User: The target is a PaaI family thioesterase from Burkholderiaceae.

Target sequence: MDIRMTAERLAQQGWRRHAPKGFTGLIGPLWSRTEQGILAFGLIAGEDHLNPAGLVHGGMLATLLDQVISTASWQAVGRLPCVTIQLDAQFLSAVKAGAFVEARAEVVKKTREIVFARGELTVSMTIVATGNAVLKILQAVSSH

Starting minibinder: SKKFKSEPYSGMTAEEIVEEVKYKLEMLGKNDMGAARLYLYNVFFFFDEEEKKEVVKLLKEKYPDVVERFNVEEFLQ

Predicted complex (target, then binder):
Amino acid sequence: MDIRMTAERLAQQGWRRHAPKGFTGLIGPLWSRTEQGILAFGLIAGEDHLNPAGLVHGGMLATLLDQVISTASWQAVGRLPCVTIQLDAQFLSAVKAGAFVEARAEVVKKTREIVFARGELTVSMTIVATGNAVLKILQAVSSH
Amino acid sequence: SKKFKSEPYSGMTAEEIVEEVKYKLEMLGKNDMGAARLYLYNVFFFFDEEEKKEVVKLLKEKYPDVVERFNVEEFLQ
């Protein structure tokens, strides 16, 4: 499978490539696309993402869930950083190398200190994983 | 010279972003340097290389003490 041809197709569809530093960068380039003001993420699954059975590792999928949920939470709380307290994931369908895994999330509820969010991963419009998360909003101390 | 196009910064100028970044770094970093660093990581994740350079340049010109205290230039690498 020609990865260069797939990346060209993603760019034509409005996906923008990111090469972030840190742990997220270890899983490879991320793609993002703005869909009616909301960010979606994507990742091309590669050989380095596979478990011993030759399928995409659940840990990689969980990382992508955490990324999209964290971004949605950050946008919803006025760009304050959020830290994941709990992430629950269900892995519903196997994912193969070469797949483009798309990630989308929404905030279900927020309080002064907590965000409740959910996310989904899809491959070719099929849901392959879901996630629910609780995040803490990192805020300044209220004293001035 | 133009407004940033990437969410979540779409419609903001570099000057507007710089003022928000300065304010939030000082607010978060008052009691939690780790929170301030996480904020910076999130902010710069969405910028391309030209956007990063523009924001850091303006921050350094206007708030050099903030750039030094929070090691903002690390994000140009």
């Amino acid at each position: 499978m020609d990865i260069r041809m797939t990346a060209e197709r993603l760019a034509q569809q409005g996906w923008r490539r990111h090469a972030p530093k840190g742990f997220t960068g270890l899983i490879g380039p991320l793609w993002s696309r703005t869909e009616q003001g909301i960010l979606a993420f994507g990742l091309i699954a590669g050989e380095d993402h596979l478990n011993p059975a030759g399928l995409v590792h659940g840990g990689m999928l969980a990382t992508l869930l955490d990324q999209v949920i964290s971004t949605a939470s950050w946008q919803a709380v006025g760009r304050l950083p959020c830290v994941t307290i709990q992430l629950d994931a269900q892995f519903l369908s196997a994912v193969k190398a070469g797949a483009f895994v798309e990630a989308r999330a929404e905030v279900v509820k927020k309080t002064r200190e907590i965000v409740f969010a959910r996310g989904e991963l899809t491959v070719s419009m099929t849901i392959v994983a879901t996630g629910n998360a609780v995040l803490k909003i990192l805020q300044a101390v209220s004293s001035h | 010279s133009k407004k940033f196009k990437s969410e979540p910064y779409s419609g903001m100028t570099a000057e507007e972003i710089v003022e928000e970044v300065k304010y939030k770094l000082e607010m978060l970093g008052k009691n939690d340097m780790g929170a301030a660093r996480l904020y910076l990581y999130n902010v710069f994740f969405f910028f391309d290389e030209e956007e990063k350079k523009e924001v850091v340049k303006l921050l350094k010109e206007k708030y050099p003490d903030v750039v030094e205290r929070f090691n903002v230039e690390e994000f140009l690498q």

Where does the binder sit?

Expert: Against target strands bearing Arg16, His18, Leu39 and Phe41, a helix bearing Trp74, and loops bearing Arg79 and Pro81. All structures and binding changes here are computed, not measured.

User: Would the binder bind better or worse after changing Asn31 to Met and Phe46 to Val?

Expert: Neither; predicted binding is similar, so the start remains the working design. Position 31, in the first helix, trades target Val141 for Gln139. The smaller valine, in a loop, keeps target Arg16 and Trp74 but loses Leu39 and Phe41. Neither substitution's effect is isolated.

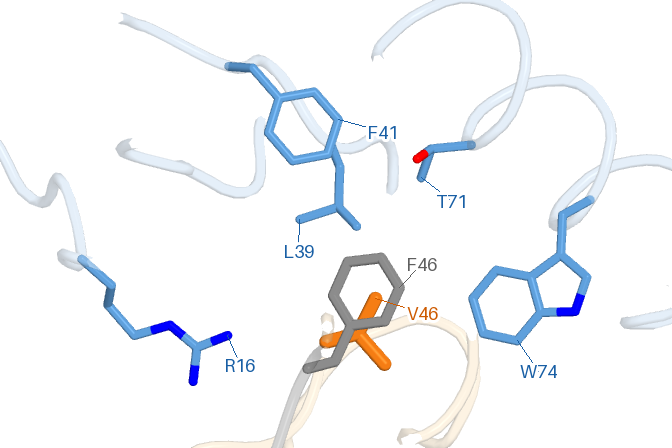
Phe46 to Val near target Leu39, Phe41 and Trp74, with the old side chain gray, the new orange and target residues blue. Each close-up shows one of several predicted models, with close polar atoms joined by dashes; the text counts only contacts that most of the models share.

User: Were the binder to carry Met12 to Phe and Tyr39 to Trp, how would it fare?

Expert: Likely far worse. Beforehand, loop residue Met12 grazes target Arg79, and Tyr39, in the second helix, rests on target Pro81. Either larger side chain might crowd the interface, but the variant cannot be placed reliably.

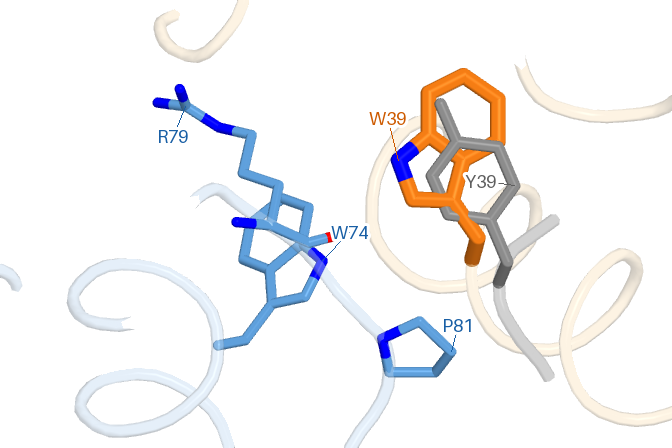
Tyr39 to Trp near target Trp74, Arg79 and Pro81.

User: Assume Glu20 to Trp and Asp48 to Glu are introduced. Is binding predicted to drop?

Expert: Yes, sharply. Tryptophan cannot keep Glu20's salt bridge to target Arg79, while Asp48 only brushes target Arg16. That suggests the lost charge matters, though there is no dependable structure to check.

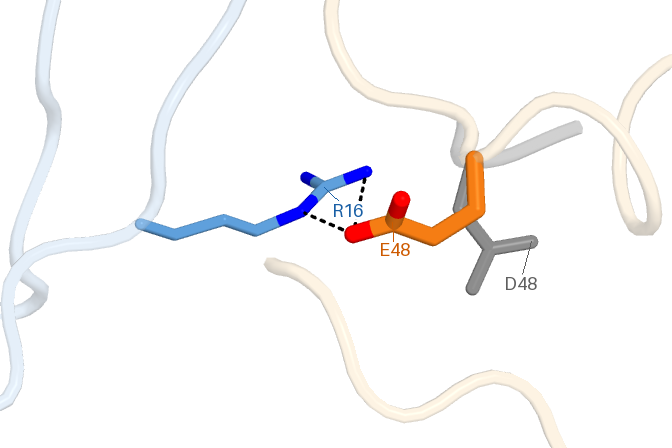
Asp48 to Glu near target Arg16.

User: Does Ser6 to Gly do anything to binding at all?

Expert: Not really; it is predicted to be neutral. This loop position gives up its hydrogen bond to target Arg16, which therefore seems dispensable.

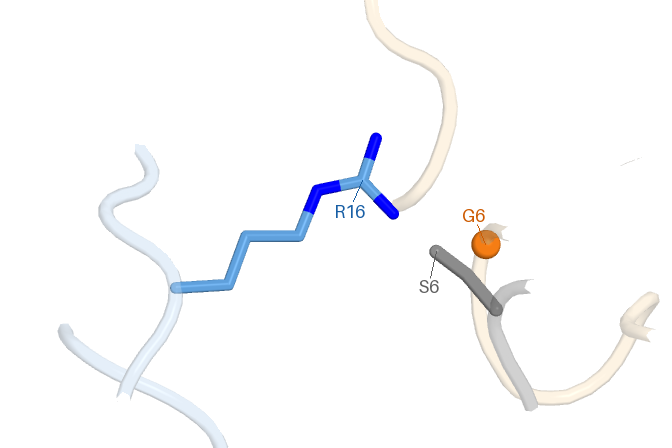
Ser6 to Gly near target Arg16.

User: How does the Leu28 to Ala variant stack up against the working design?

Expert: Behind it, by prediction. Leucine reaches from the first helix to target Pro81 and Gln139. Alanine holds neither, probably because it is too short.

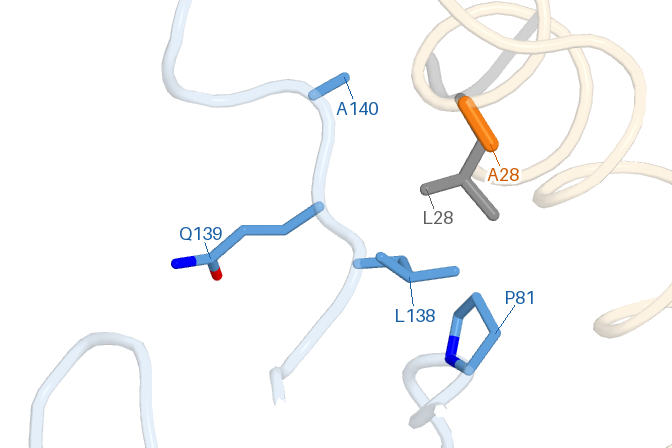
Leu28 to Ala near target Pro81 and Gln139.

User: Would binding be better or worse after Pro8 to Gly?

Expert: Better, as modelled, and this becomes the working design. Glycine loses proline's packing against target Trp74 and Arg79 but keeps the backbone hydrogen bond to Arg79. A more flexible loop may let the binder settle differently: its Tyr41 now meets target Lys21, and its Phe45 trades target His18 for Gln67.

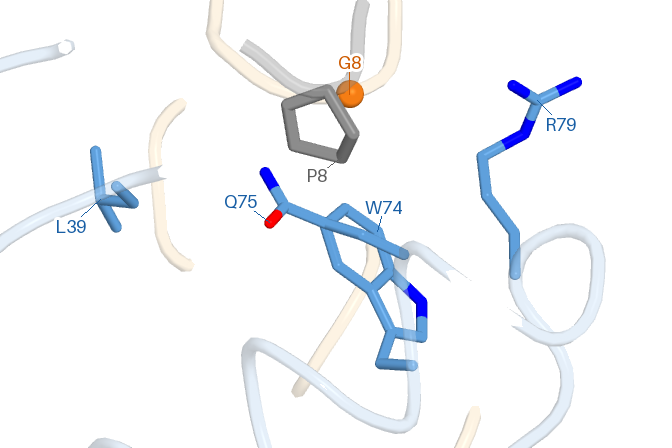
Pro8 to Gly near target Trp74 and Arg79.

User: Were the binder to carry Phe46 to Tyr, how would it fare?

Expert: Likely worse. In the working design, phenylalanine lies against target His18, Leu39, Phe41 and Thr71. Tyrosine gains Trp74 and hydrogen bonds to Thr71 and Arg16, but leaves His18 and Phe41. Accommodating the hydroxyl may cost more than it returns.

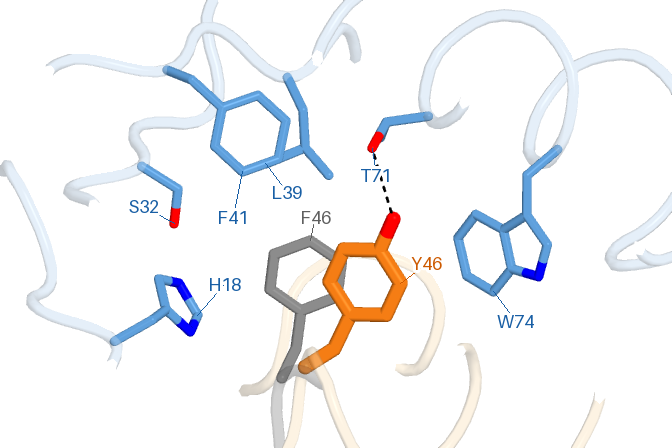
Phe46 to Tyr near target His18, Phe41 and Thr71.

User: Assume Phe45 to Ile is introduced. Is binding predicted to drop?

Expert: Yes, it is. This second-helix position keeps target Pro20, Leu30 and Gln67 and gains a backbone hydrogen bond to His18, but loses Phe41. A branched side chain probably cannot match the ring's reach.

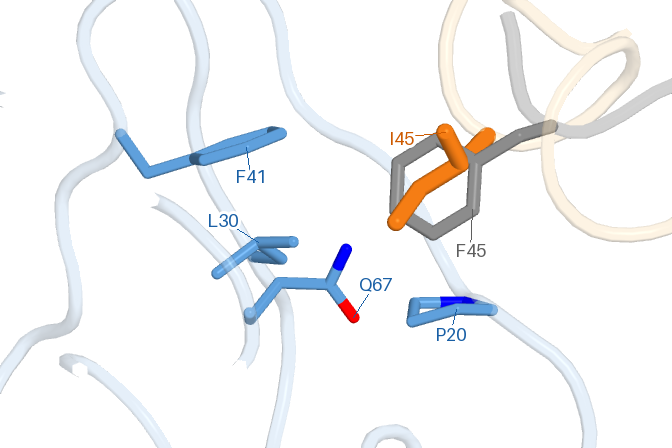
Phe45 to Ile near target Pro20, Leu30 and Phe41.

User: Do Glu7 to Pro and Phe47 to Trp together do anything to binding?

Expert: Yes, they are predicted to weaken it. Proline stays against target Leu39 but loses glutamate's hydrogen bonds to Thr34 and Gln75. Loop position 47, previously without a stable contact, just reaches target Arg16. Either substitution could be responsible.

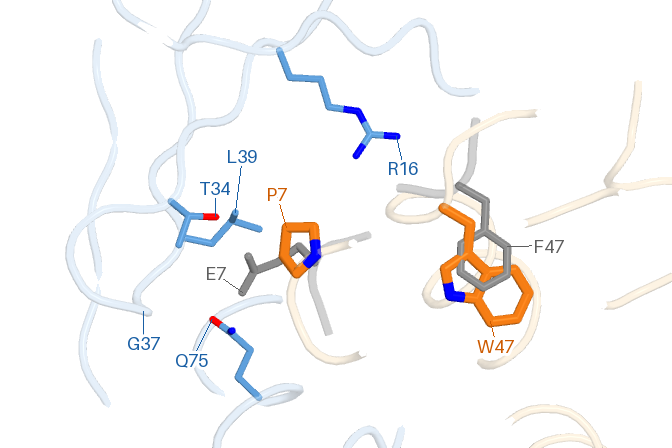
Glu7 to Pro and Phe47 to Trp near target Arg16, Thr34 and Leu39.

User: How does Asn42 to Thr compare with the working design?

Expert: It is predicted to fall behind. Both side chains lean on target Trp74, so that contact does not explain it. Beta-branched threonine may suit the second helix poorly; neighbouring binder Tyr41 loses its packing against target Lys21.

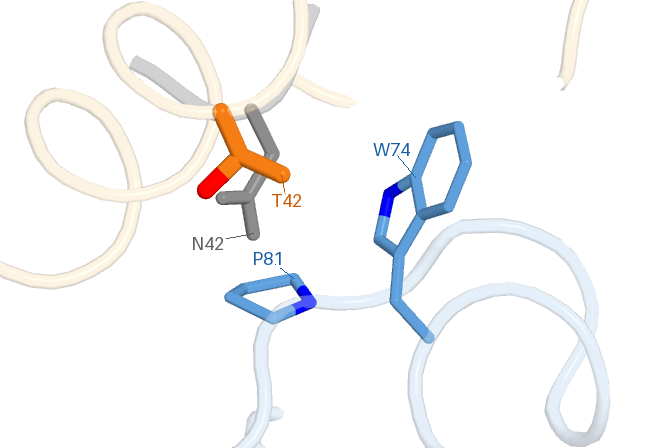
Asn42 to Thr near target Trp74 and Pro81.

User: Would binding be better or worse after Met12 to Val and Glu74 to Tyr?

Expert: Worse, the prediction suggests. Valine loses methionine's faint contact with target Arg79, while tyrosine, in the fifth helix, settles against target Lys21, which glutamate only skims. Binder Tyr9 also leaves target Trp74, a possible cost that cannot be assigned to either substitution.

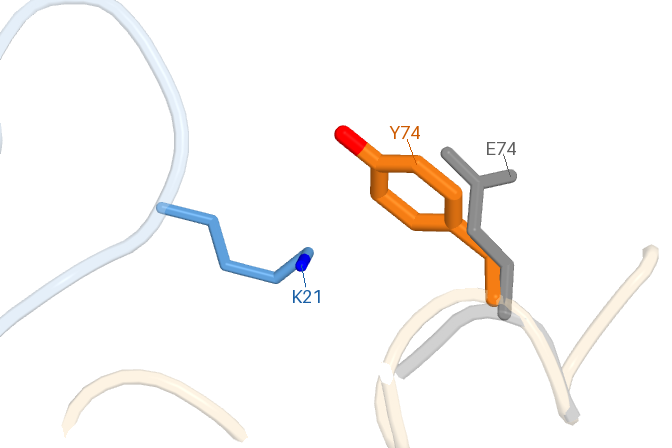
Glu74 to Tyr near target Lys21.

User: Were the binder to carry Met12 to Arg and Gln77 to Glu, how would it fare?

Expert: Likely worse. Arginine brings a positive charge close to target Arg79, suggesting repulsion. The binder's last residue keeps its backbone hydrogen bond to target Lys21 with either side chain.

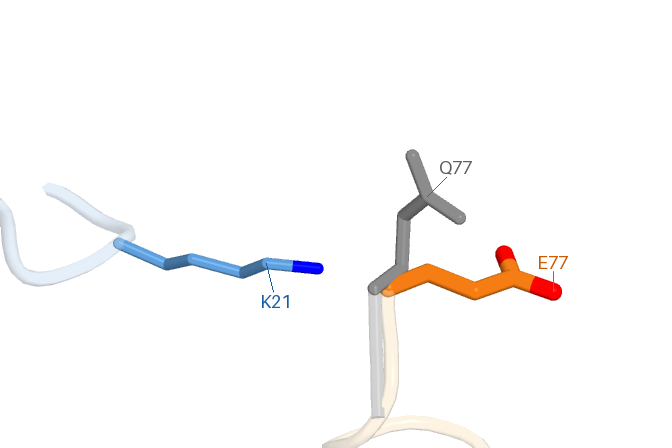
Gln77 to Glu near target Lys21.

User: Assume Met12 to Arg is introduced alone. Is binding predicted to drop?

Expert: Yes, this substitution is enough. A light, neutral contact with target Arg79 again becomes a meeting of like charges, supporting repulsion as a cause. Binder Phe46 also loses target His18 and Phe41.

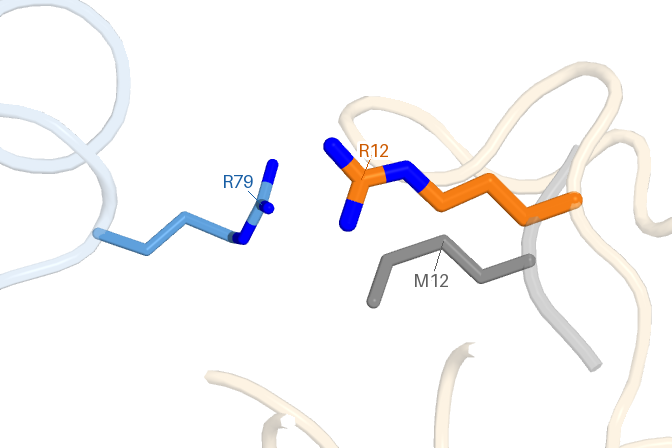
Met12 to Arg near target Arg79.

User: Does Phe46 to Val do anything by itself?

Expert: Yes, it weakens predicted binding. Valine touches only target Trp74, abandoning His18, Leu39, Phe41 and Thr71, and probably underfills the site. The earlier neutral variant also has Met31 and Pro8, so the cost may depend on context.

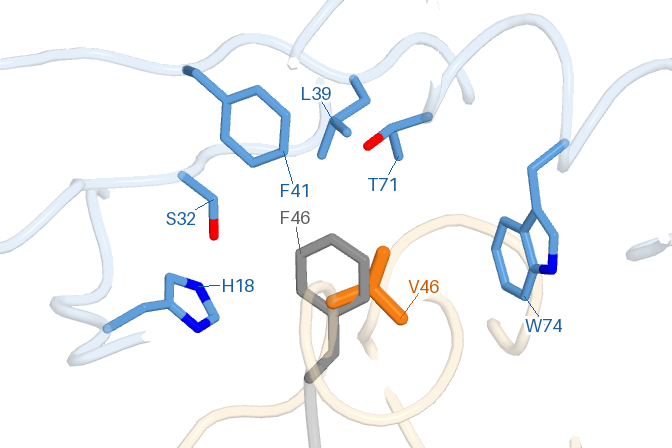
Phe46 to Val near target His18, Phe41 and Trp74.

User: How does Glu20 to Leu with Phe45 to Leu stack up?

Expert: Far behind the working design, as computed. The salt bridge to target Arg79 disappears and the binder shifts. Leu45 keeps target Phe41 but exchanges Pro20, Leu30 and Gln67 for His18 and backbone hydrogen bonds to Arg16 and Ser32. Both the lost charge and the lost ring may contribute.

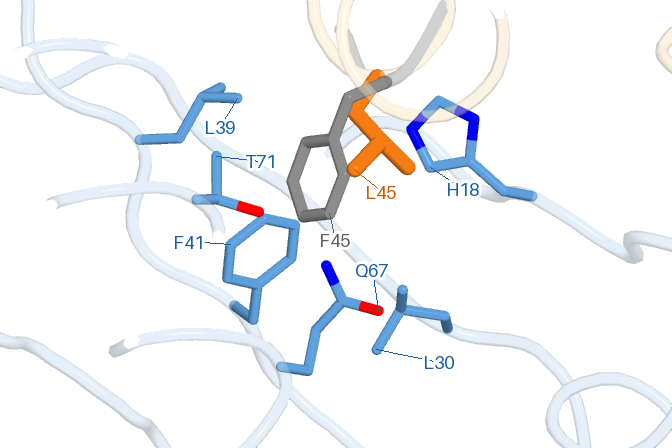
Phe45 to Leu near target His18, Leu30 and Phe41, with the old binder overlaid on the new pose.

User: Would binding be better or worse after Lys22 to Ala and Glu74 to Lys?

Expert: Better, by prediction, and both join the working design. Position 22, in the first helix, has no lasting target contact either way, and position 74 still only grazes target Lys21. The contacts do not explain the gain.

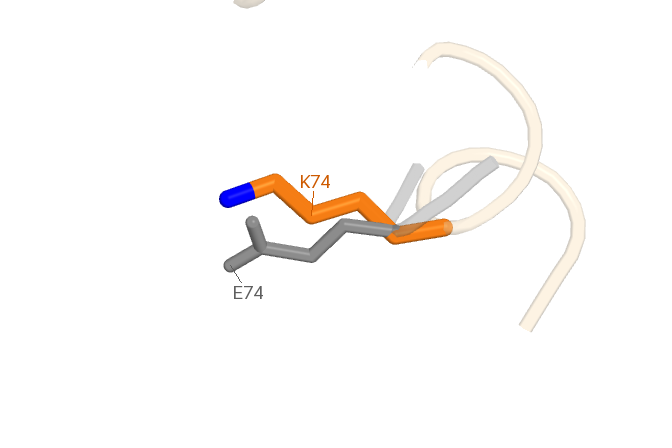
Glu74 to Lys, with no target residue close enough to draw.

User: Were the binder to carry Tyr39 to Val, how would it fare?

Expert: Likely worse. Valine still meets target Pro81, but binder Ala35 loses target Leu138 and binder Phe45 loses target Leu30. The smaller, branched residue may alter how the second helix sits.

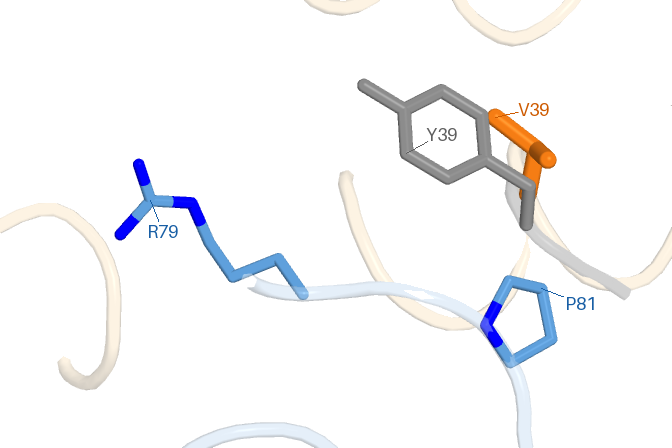
Tyr39 to Val near target Arg79 and Pro81.

User: Does Glu7 to Pro alone do anything to binding?

Expert: Yes, it strengthens predicted binding and is kept. Both residues rest on target Leu39, so the benefit may come from stiffening the loop. This casts suspicion on Trp47 in the earlier pair, although the working design has since changed, and its Glu7 already lacks the hydrogen bonds lost there.

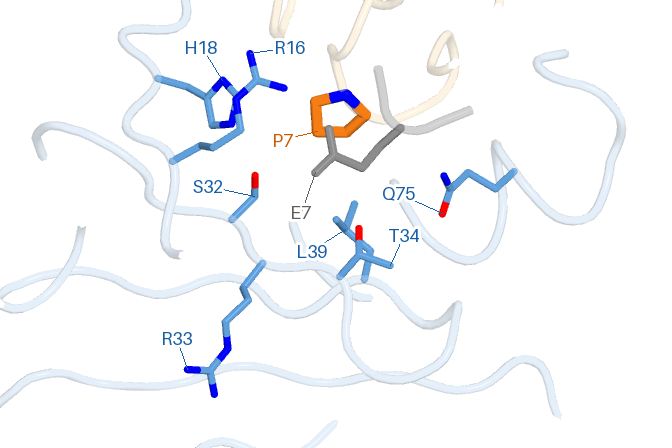
Glu7 to Pro near target Thr34, Leu39 and Gln75.

User: Which design is best overall?

Expert: The one combining Glu7 to Pro, Pro8 to Gly, Lys22 to Ala and Glu74 to Lys. It is predicted to bind far better than the start, with a confidently modelled interface.

Final sequence: SKKFKSPGYSGMTAEEIVEEVAYKLEMLGKNDMGAARLYLYNVFFFFDEEEKKEVVKLLKEKYPDVVERFNVEKFLQ

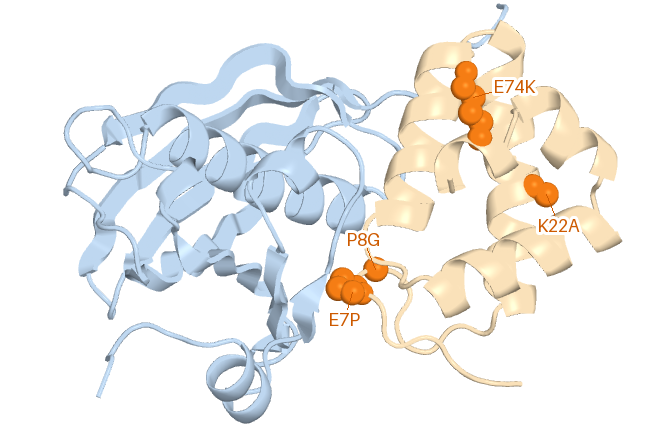
The final complex, with the target pale blue, the binder pale orange and side chains that differ from the start as orange spheres.

User: What does this target want from a binder?

Expert: The predictions favor phenylalanine at binder positions 45 and 46, the first against target Pro20, Thr24, Leu30 and Gln67, the second against His18, Phe41 and Thr71. They favor covering target Pro81 with the binder's hydrophobic Leu28 and aromatic Tyr39, and keeping binder Asn42 against target Trp74. Around target Arg79, they favor a binder loop with Pro7 and Gly8, and probably an acidic residue at 20, though that evidence comes from paired substitutions. Ala22 and Lys74 help as a pair, for no evident reason.

They disfavor positive charge at binder position 12, shrinking Leu28, a hydroxyl on the ring at 46, and beta-branched residues at 39, 42, 45 or, at least alongside Gly8, 46. Extra hydrogen bonds do not reliably repay lost packing.